# Nanobody design review: the cyclophilin-type domain of Emericella nidulans peptidyl-prolyl cis-trans isomerase-like 2

The target is the cyclophilin-type PPIase domain of peptidyl-prolyl cis-trans isomerase-like 2 from Emericella nidulans.

Target sequence: QKGYARISTTSGDINLELHTEYAPKAVWNFIKLAKKGYYKDVTFHRNIKGFMIQGGDPTGTGRGGESIWGKYFNDEFEGPLKHDSRGTLSMANKGKNTNSSQFFIAYRALPHLNLKHTIFGHVIDDPTPSSPTLNKLETHPVNPTTNRPTPDIRIVDVTI

Starting nanobody, numbered sequentially along the chain: QVQLQESGGGLVQAGGSLRLSCTTSGFIDYINVLSWFRQAPGEEREFVGAIRGFSGDTYYADSVKGRFTISRDNAKNTFYLQMNSLKTEDTAVYYCAARVVFVSKQKPDEYWGQGTQVTVSS

Structure prediction before any mutation:
């Protein structure tokens, strides 16, 4: 029913609970991409303090990434999930029903993103606290024009 | 599209105070950085200060540090520049500028207001 994952980054680990019940396609996509190594060494190409950190594009440009199916898949807005807290894990996209591989983790409540981005998980502190990693990510230096982390923050691996 | 409208400019005596407003017409939740600039006649446009729209962190030019304060009121979609202890060299047209970001768009959009005149008399 519930899924769990860990994103290991060059700044530390992020432990996740995946919302299989409410976003089964997004969760399946994430799990399968992780298991095939799709996210290994992928950068977080955009990091905006007080907003979110975004990654999951193997090209590192923000314009790439494919789903496990090789095509866009539909949004999943069923159930009660809202961007109501720091640590919300949600799909990035290029508009309605354009989910692929990119995702973001919110640094705060982002209610204006409700019904625009599929929420598929949440940062948790089990087995180890993720808050120190999130704080380190949020304060990591970025290029002020592009919001790209300098130096790059990379996903070392995603383990299920 | 974001529109920015400055208001609150005017004539004030040196040592006085004035509060400028920058009202946004939309997308306040998407404003990454709201900046204030000023330009005196014959001078280049000068950075005054900025507020990060998501974190609320503020930054100021050395020439105004301690005298100017930037704040925001999300309910009114408005950012403020509180100017205290005004000097004649603060006389300028003041502009607000916004950098807007979206999850779904890589490059930020940038918007500028038309400016408001502040004149500080001795």
């Amino acid at each position: 029913q519930k899924g769990y994952a860990r994103i290991s980054t060059t700044s530390g680990d992020i432990n996740l609970e995946l919302h299989t019940e409410y976003a089964p396609k997004a969760v399946w996509n994430f799990i399968k991409l992780a298991k095939k190594g799709y996210y290994k060494d992928v950068t977080f190409h955009r990091n905006i303090k007080g907003f979110m950190i975004q990654g999951g594009d193997p090209t590192g440009t923000g314009r790439g990434g494919e789903s496990i199916w090789g095509k866009y898949f539909n949004d999943e807005f069923e159930g009660p999930l809202k961007h109501d807290s720091r640590g919300t894990l949600s799909m990035a996209n290029k508009g309605k029903n354009t989910n692929s591989s990119q995702f973001f983790i919110a640094y705060r409540a982002l209610p204006h993103l409700n019904l625009k981005h599929t929420i598929f998980g949440h940062v948790i502190d089990d087995p180890t606290p993720s808050s120190p990693t999130l704080n380190k990510l949020e304060t990591h230096p970025v290029n002020p024009t592009t919001n790209r982390p300098t130096p790059d923050i990379r996903i070392v691996d995603v383990t299920i | 599209q974001v529109q920015l409208q400055e208001s609150g400019g005017g004539l004030v005596q040196a040592g006085g105070s004035l509060r400028l407003s920058c009202t946004t017409s939309g997308f306040i939740d998407y404003i990454n950085v709201l900046s204030w600039f000023r330009q005196a006649p014959g001078e280049e446009r000068e950075f005054v200060g900025a507020i990060r729209g998501f974190s609320g962190d503020t930054y100021y030019a050395d020439s105004v540090k301690g005298r100017f304060t930037i704040s925001r009121d999300n309910a009114k979609n408005t950012f403020y520049l509180q100017m205290n202890s005004l000097k004649t060299e603060d006389t300028a047209v003041y502009y607000c500028a916004a950098r807007v970001v979206f999850v779904s768009k890589q490059k930020p959009d940038e918007y500028w207001g038309q400016g408001t005149q502040v004149t500080v008399s001795s």

All structures and effects on binding described here are computed predictions, not measurements.

## Step 1: R52K

R52, in the binder's CDR2, has no lasting contact with the target. The R52K variant is predicted to bind about as tightly as the starting design, which remains the incumbent.

K52 finds no steady partner either, which probably explains the tolerance. Elsewhere, binder R99 picks up target T145, while binder S55 and D57 let go of target K49.

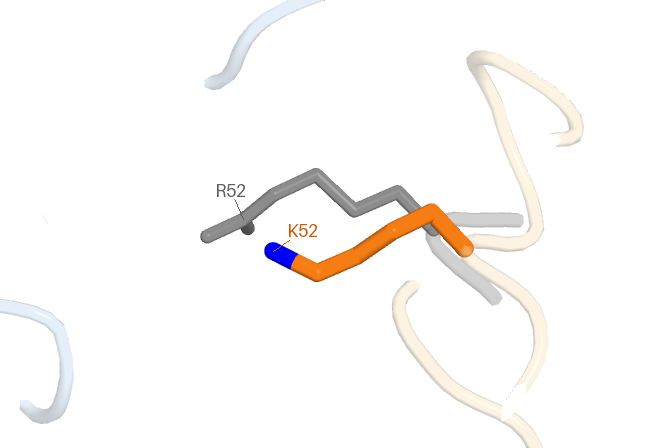
R52K, with the old side chain gray and the new one orange; target residues, blue in close-ups, are too distant to appear here. Only one of the repeated predictions is pictured each time, with dashes for its possible hydrogen bonds; only those that persist from model to model count as bonds in the text.

## Step 2: K105W

K105, in CDR3, hydrogen-bonds through its backbone to target R46. The prediction for pairing K105W with the target is strongly unfavorable, and lysine stays.

The variant cannot be placed reliably on the target, so its contacts are unknown. A bulky indole may be incompatible with the loop shape that presents the backbone to R46.

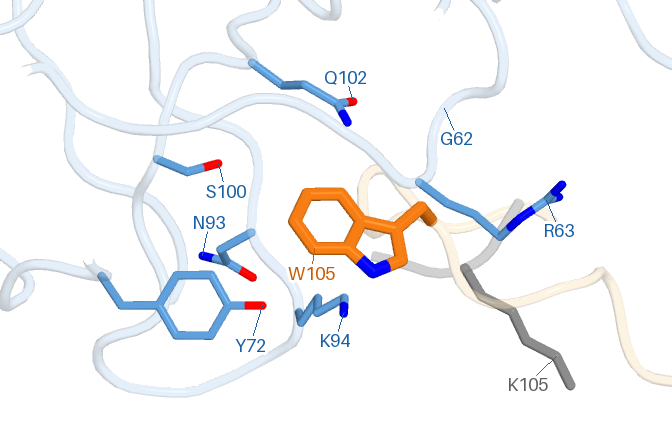
K105W beside target G62, R63, Y72, N93, K94, S100 and Q102.

## Step 3: D29N/S104T

D29 in CDR1 rests against target H112, and S104 in CDR3 against target K94. The D29N/S104T variant's modelled grip is scarcely tighter or looser than before, so the incumbent stands.

Both new residues keep the same partners, suggesting that these contacts tolerate conservative replacements in this pose. Binder S55 leaves target K49, and binder R72 approaches the likewise positive target R108.

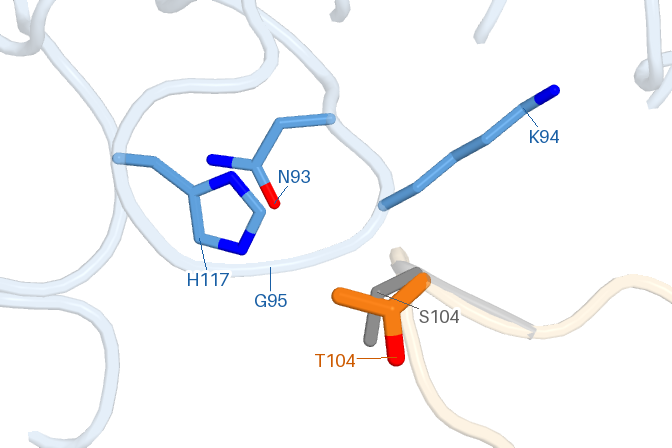
S104T with target N93, K94, G95 and H117.

## Step 4: F54Q/F102Y

F54 in CDR2 lies against target I48, G50 and F51, while the backbone of F102 in CDR3 hydrogen-bonds to target R46. In terms of predicted binding, F54Q/F102Y is an improvement, and it becomes the incumbent.

Y102 keeps the backbone bond, and binder Q54 only grazes target K49. CDR1 rearranges: Y30 leaves target H112 and K116 to cover I48 and F51, and D29 trades its packing on H112 for a backbone hydrogen bond. Removing the phenylalanine may free this hydrophobic patch for Y30, though the effects of the two replacements cannot be separated.

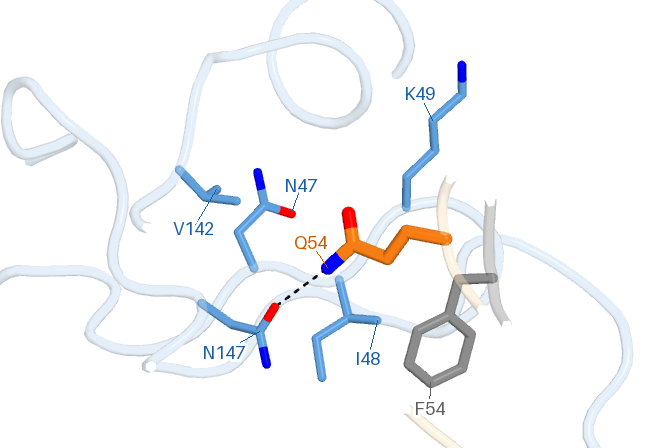
F54Q, with the old binder laid onto the new pose, near target N47, I48, K49, V142 and N147.

## Step 5: R52Y

Binder R52 now just reaches target P144. Engineered into the incumbent, R52Y is expected to preserve binding, and it is not adopted.

Y52 touches P144 just as lightly, so the position seems too peripheral to profit from a ring. Binder Q54 gains a hydrogen bond to the backbone of target N47, while binder Q106 loses its backbone bond to target R46.

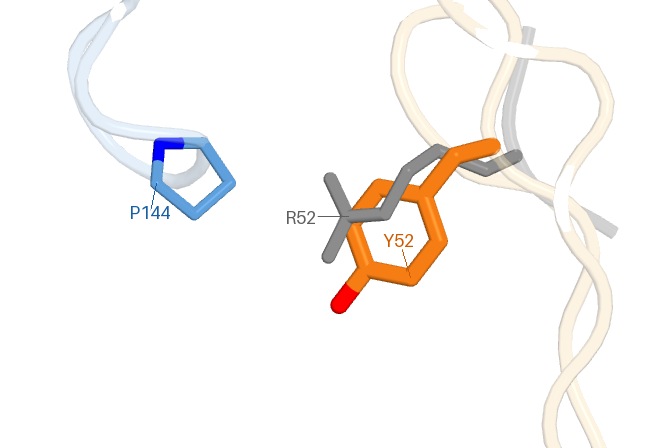
R52Y next to target P144.

## Step 6: Y102R/K105R

Y102 and K105 in CDR3 both hydrogen-bond to target R46 through their backbones. Predicted affinity after Y102R/K105R is greatly reduced, and the pair is dropped.

No dependable pose emerges. Added positive charge may be unwelcome at a site bearing target R46, K94 and K116, or the loop may lose its shape. Either replacement could be responsible.

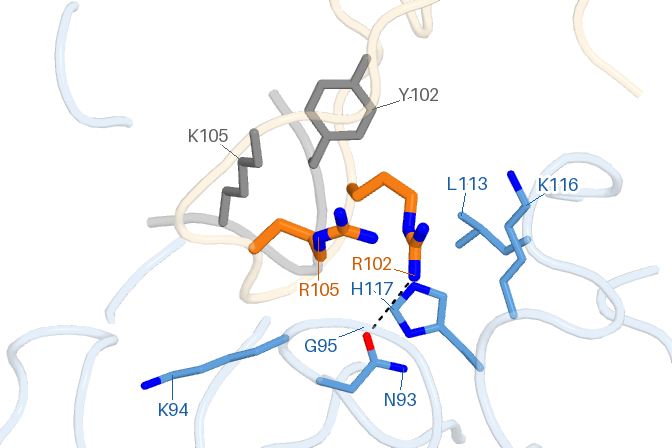
Y102R/K105R among target N93, K94, G95, L113, K116 and H117.

## Step 7: Q106S

Q106, in CDR3, also makes a backbone hydrogen bond to target R46. The complex with the Q106S variant is predicted to be tighter than the incumbent's, and serine is carried forward.

S106 only brushes target R46, T61, G62 and R63, and binder V103 loses its backbone bond to R46. These contacts do not explain the gain. A smaller side chain may simply fit more easily beside the target loop at G62.

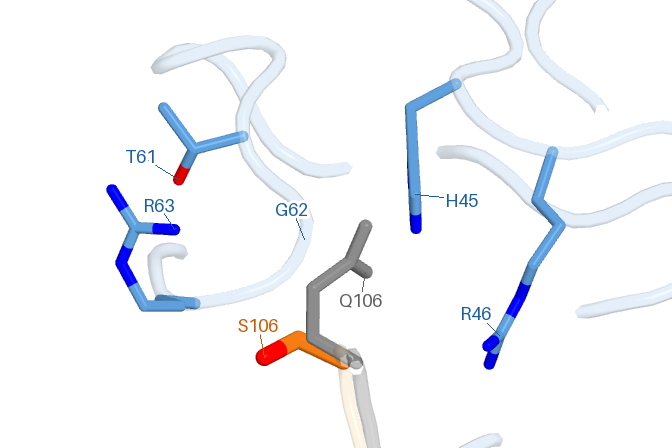
Q106S with target H45, R46, T61, G62 and R63.

## Step 8: Q54F/S106Q

Both replacements restore starting residues. Binder Q54 now lies against target I48 and K49 and hydrogen-bonds to N147 and the N47 backbone, while S106 skims target R46 and the G62 loop. For Q54F/S106Q against the target, the computed effect is strongly unfavorable, and the incumbent holds.

The pose shifts. F54 covers target I48 through F51 and makes a backbone bond to R108, while Q106 leans on target R46 and bonds to the T61 backbone. In CDR1, F27 meets target P111 and H112, but D29 loses its backbone bond to H112, its packing on L113 and its salt bridge with K116. The new contacts plausibly fail to repay the loss of that anchor.

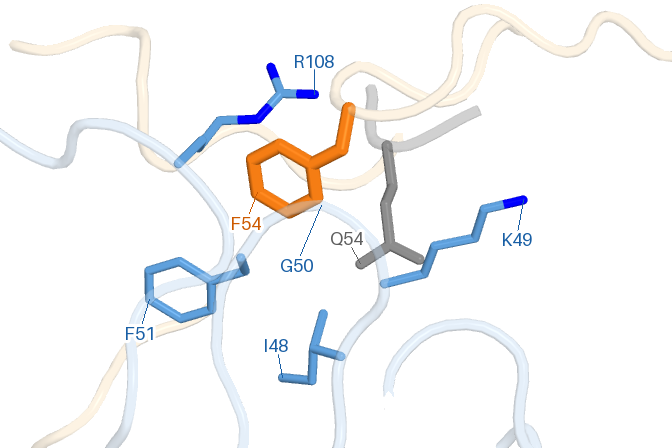
Q54F, with the old binder laid onto the new pose, near target I48, K49, G50, F51 and R108.

## Step 9: Q54F/V101M

Binder Q54 contacts target N47, I48, K49 and N147, and V101 in CDR3 sits against target R46 and I48. The Q54F/V101M variant's predicted grip is far looser than before, and neither replacement is kept.

The pose moves again, with F54 on target K49 and G50, and M101 on I48 and F51. Binder Y30 loses I48, D29 loses its bond to H112, and S104 leaves K94. The larger side chains may crowd Y30 off its patch, although their individual shares are unknown.

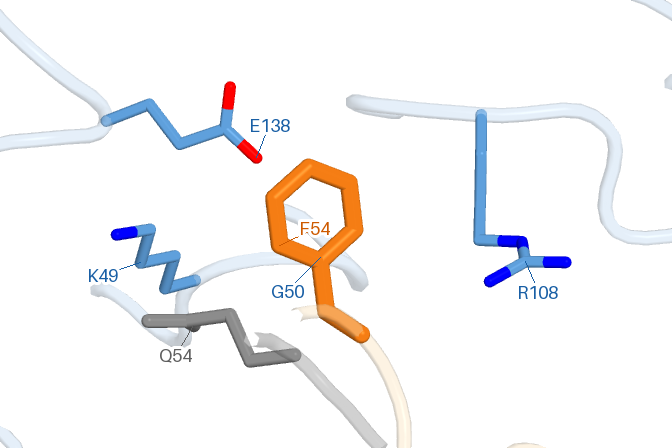
Q54F, with the old binder laid onto the new pose, near target K49, G50, R108 and E138.

## Step 10: N32D/R52K

N32 in CDR1 hydrogen-bonds to target N147, and R52 in CDR2 to the backbone of target P144. In terms of modelled binding, N32D/R52K is a slight improvement, and it becomes the incumbent.

D32 keeps the N147 bond, K52 makes only glancing contact with P144, and the backbone of binder V103 gains a hydrogen bond to the target's own Q54. Better seating of CDR3 could account for the small gain, which cannot be assigned to either replacement.

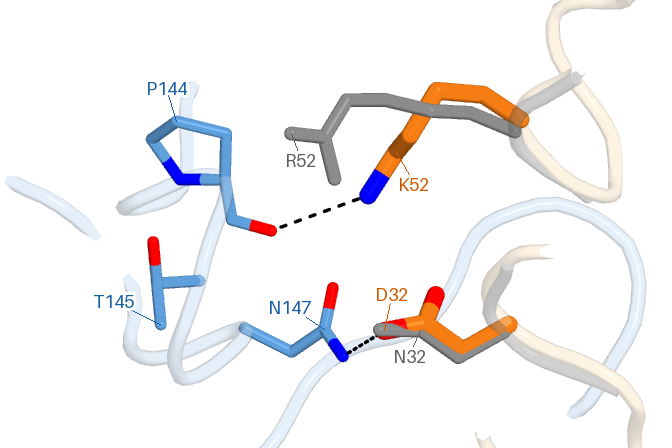
N32D/R52K with target P144, T145 and N147.

## Step 11: D32I/Q54T

Binder D32 hydrogen-bonds to target N147, and binder Q54 rests on target K49. Engineered into the incumbent, D32I/Q54T is predicted to leave binding about the same, and it is not taken up.

I32 hardly reaches N147, T54 grazes I48 and K49, and binder V103 loses its bond to target Q54. New contacts from binder F27 to target K116 and from Y30 to target K49 and G50 may compensate. The N147 bond appears dispensable.

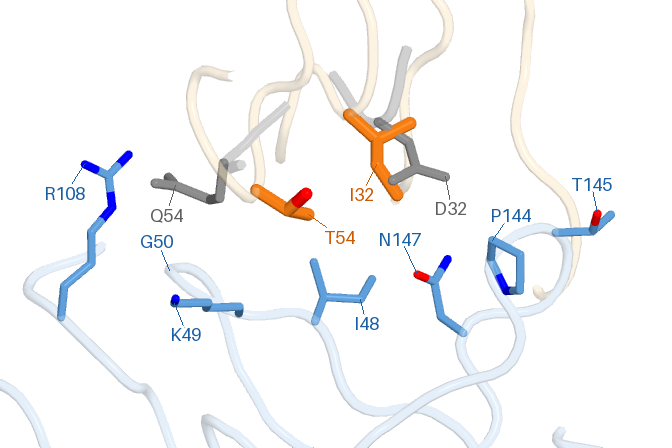
D32I/Q54T with target I48, K49, G50, R108, P144, T145 and N147.

## Step 12: S106Q

Binder S106 now sits against target G62. Computed affinity after S106Q is reduced, so serine stays.

Q106 regains its backbone bond to target R46, but binder V101 comes off R46, D32 off N147 and Q54 off K49. Together with step 7, this suggests that the longer side chain nudges the rest of the interface out of place.

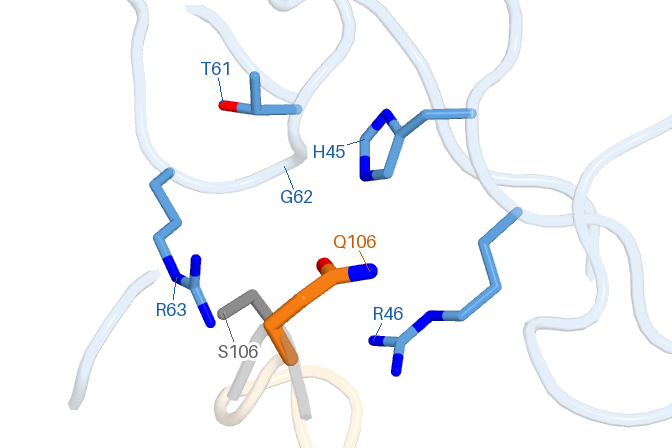
S106Q beside target H45, R46, T61, G62 and R63.

## Step 13: D29S

Binder D29 forms a salt bridge with target K116, lies against L113 and bonds through its backbone to H112. The complex with the D29S variant is predicted to be far weaker than the incumbent's, and aspartate is retained.

S29 keeps only the backbone bond, and binder F27 moves onto target H112, L113 and K116. Binder D32, V103 and S104 also lose contacts. Short, neutral serine probably cannot anchor CDR1 as the carboxylate does. Neutral asparagine is tolerated in step 3, but that earlier pose has no D29 salt bridge to lose.

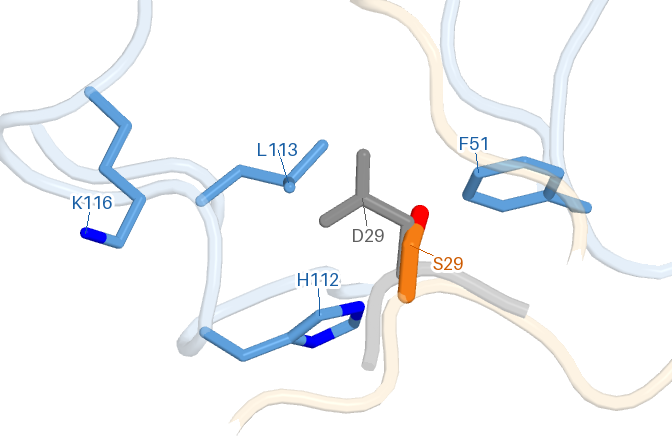
D29S with target F51, H112, L113 and K116.

## Step 14: I28Y/V103S

I28 in CDR1 lightly touches target H112. V103 in CDR3 nestles among target F51, A92, F104 and H117, with its backbone bonded to target Q54. The prediction for I28Y/V103S with the target is strongly unfavorable, and the incumbent is unchanged.

The variant has no trustworthy pose. A small polar serine in a largely hydrophobic pocket is the likelier cause, but the tyrosine may contribute.

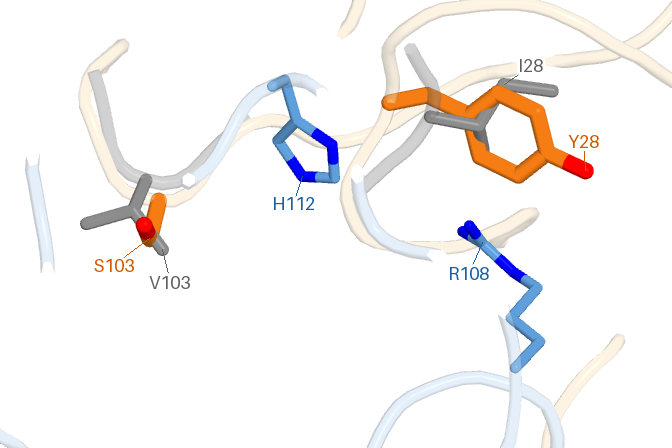
I28Y/V103S, with the old binder laid onto the new pose, and target R108 and H112.

## The final design: N32D/R52K/F54Q/F102Y/Q106S

The best design is the incumbent from step 10. It is predicted to bind far better than the starting nanobody, with moderate confidence in the modelled interface.

Final sequence: QVQLQESGGGLVQAGGSLRLSCTTSGFIDYIDVLSWFRQAPGEEREFVGAIKGQSGDTYYADSVKGRFTISRDNAKNTFYLQMNSLKTEDTAVYYCAARVVYVSKSKPDEYWGQGTQVTVSS

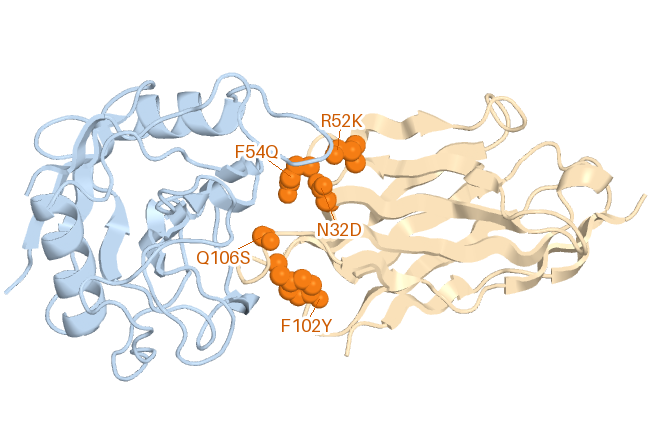
The final complex, with the target pale blue, the binder pale orange and the side chains that differ from the start as orange spheres.

## What this target wants from a binder

The predictions favor a CDR3 that places a compact hydrophobic side chain, V103, among target F51, A92, F104 and H117, and offers the backbone at binder positions 102 and 105 to target R46. Binder V101 and S104 add packing on either side. At binder position 106, small serine is preferred to glutamine, a result seen in both directions.

In CDR1, they favor an acidic residue at 29 facing target K116, and an aromatic Y30 over target I48 and F51, though Y30 itself is never varied. Binder position 54 does well with polar glutamine or threonine, while positions 32 and 52 accept varied chemistry.

The predictions argue against serine at binder position 29 and tryptophan at 105. On the evidence of paired replacements only, they also disfavor phenylalanine at 54, methionine at 101, arginines at 102 and 105, and serine at 103 alongside tyrosine at 28.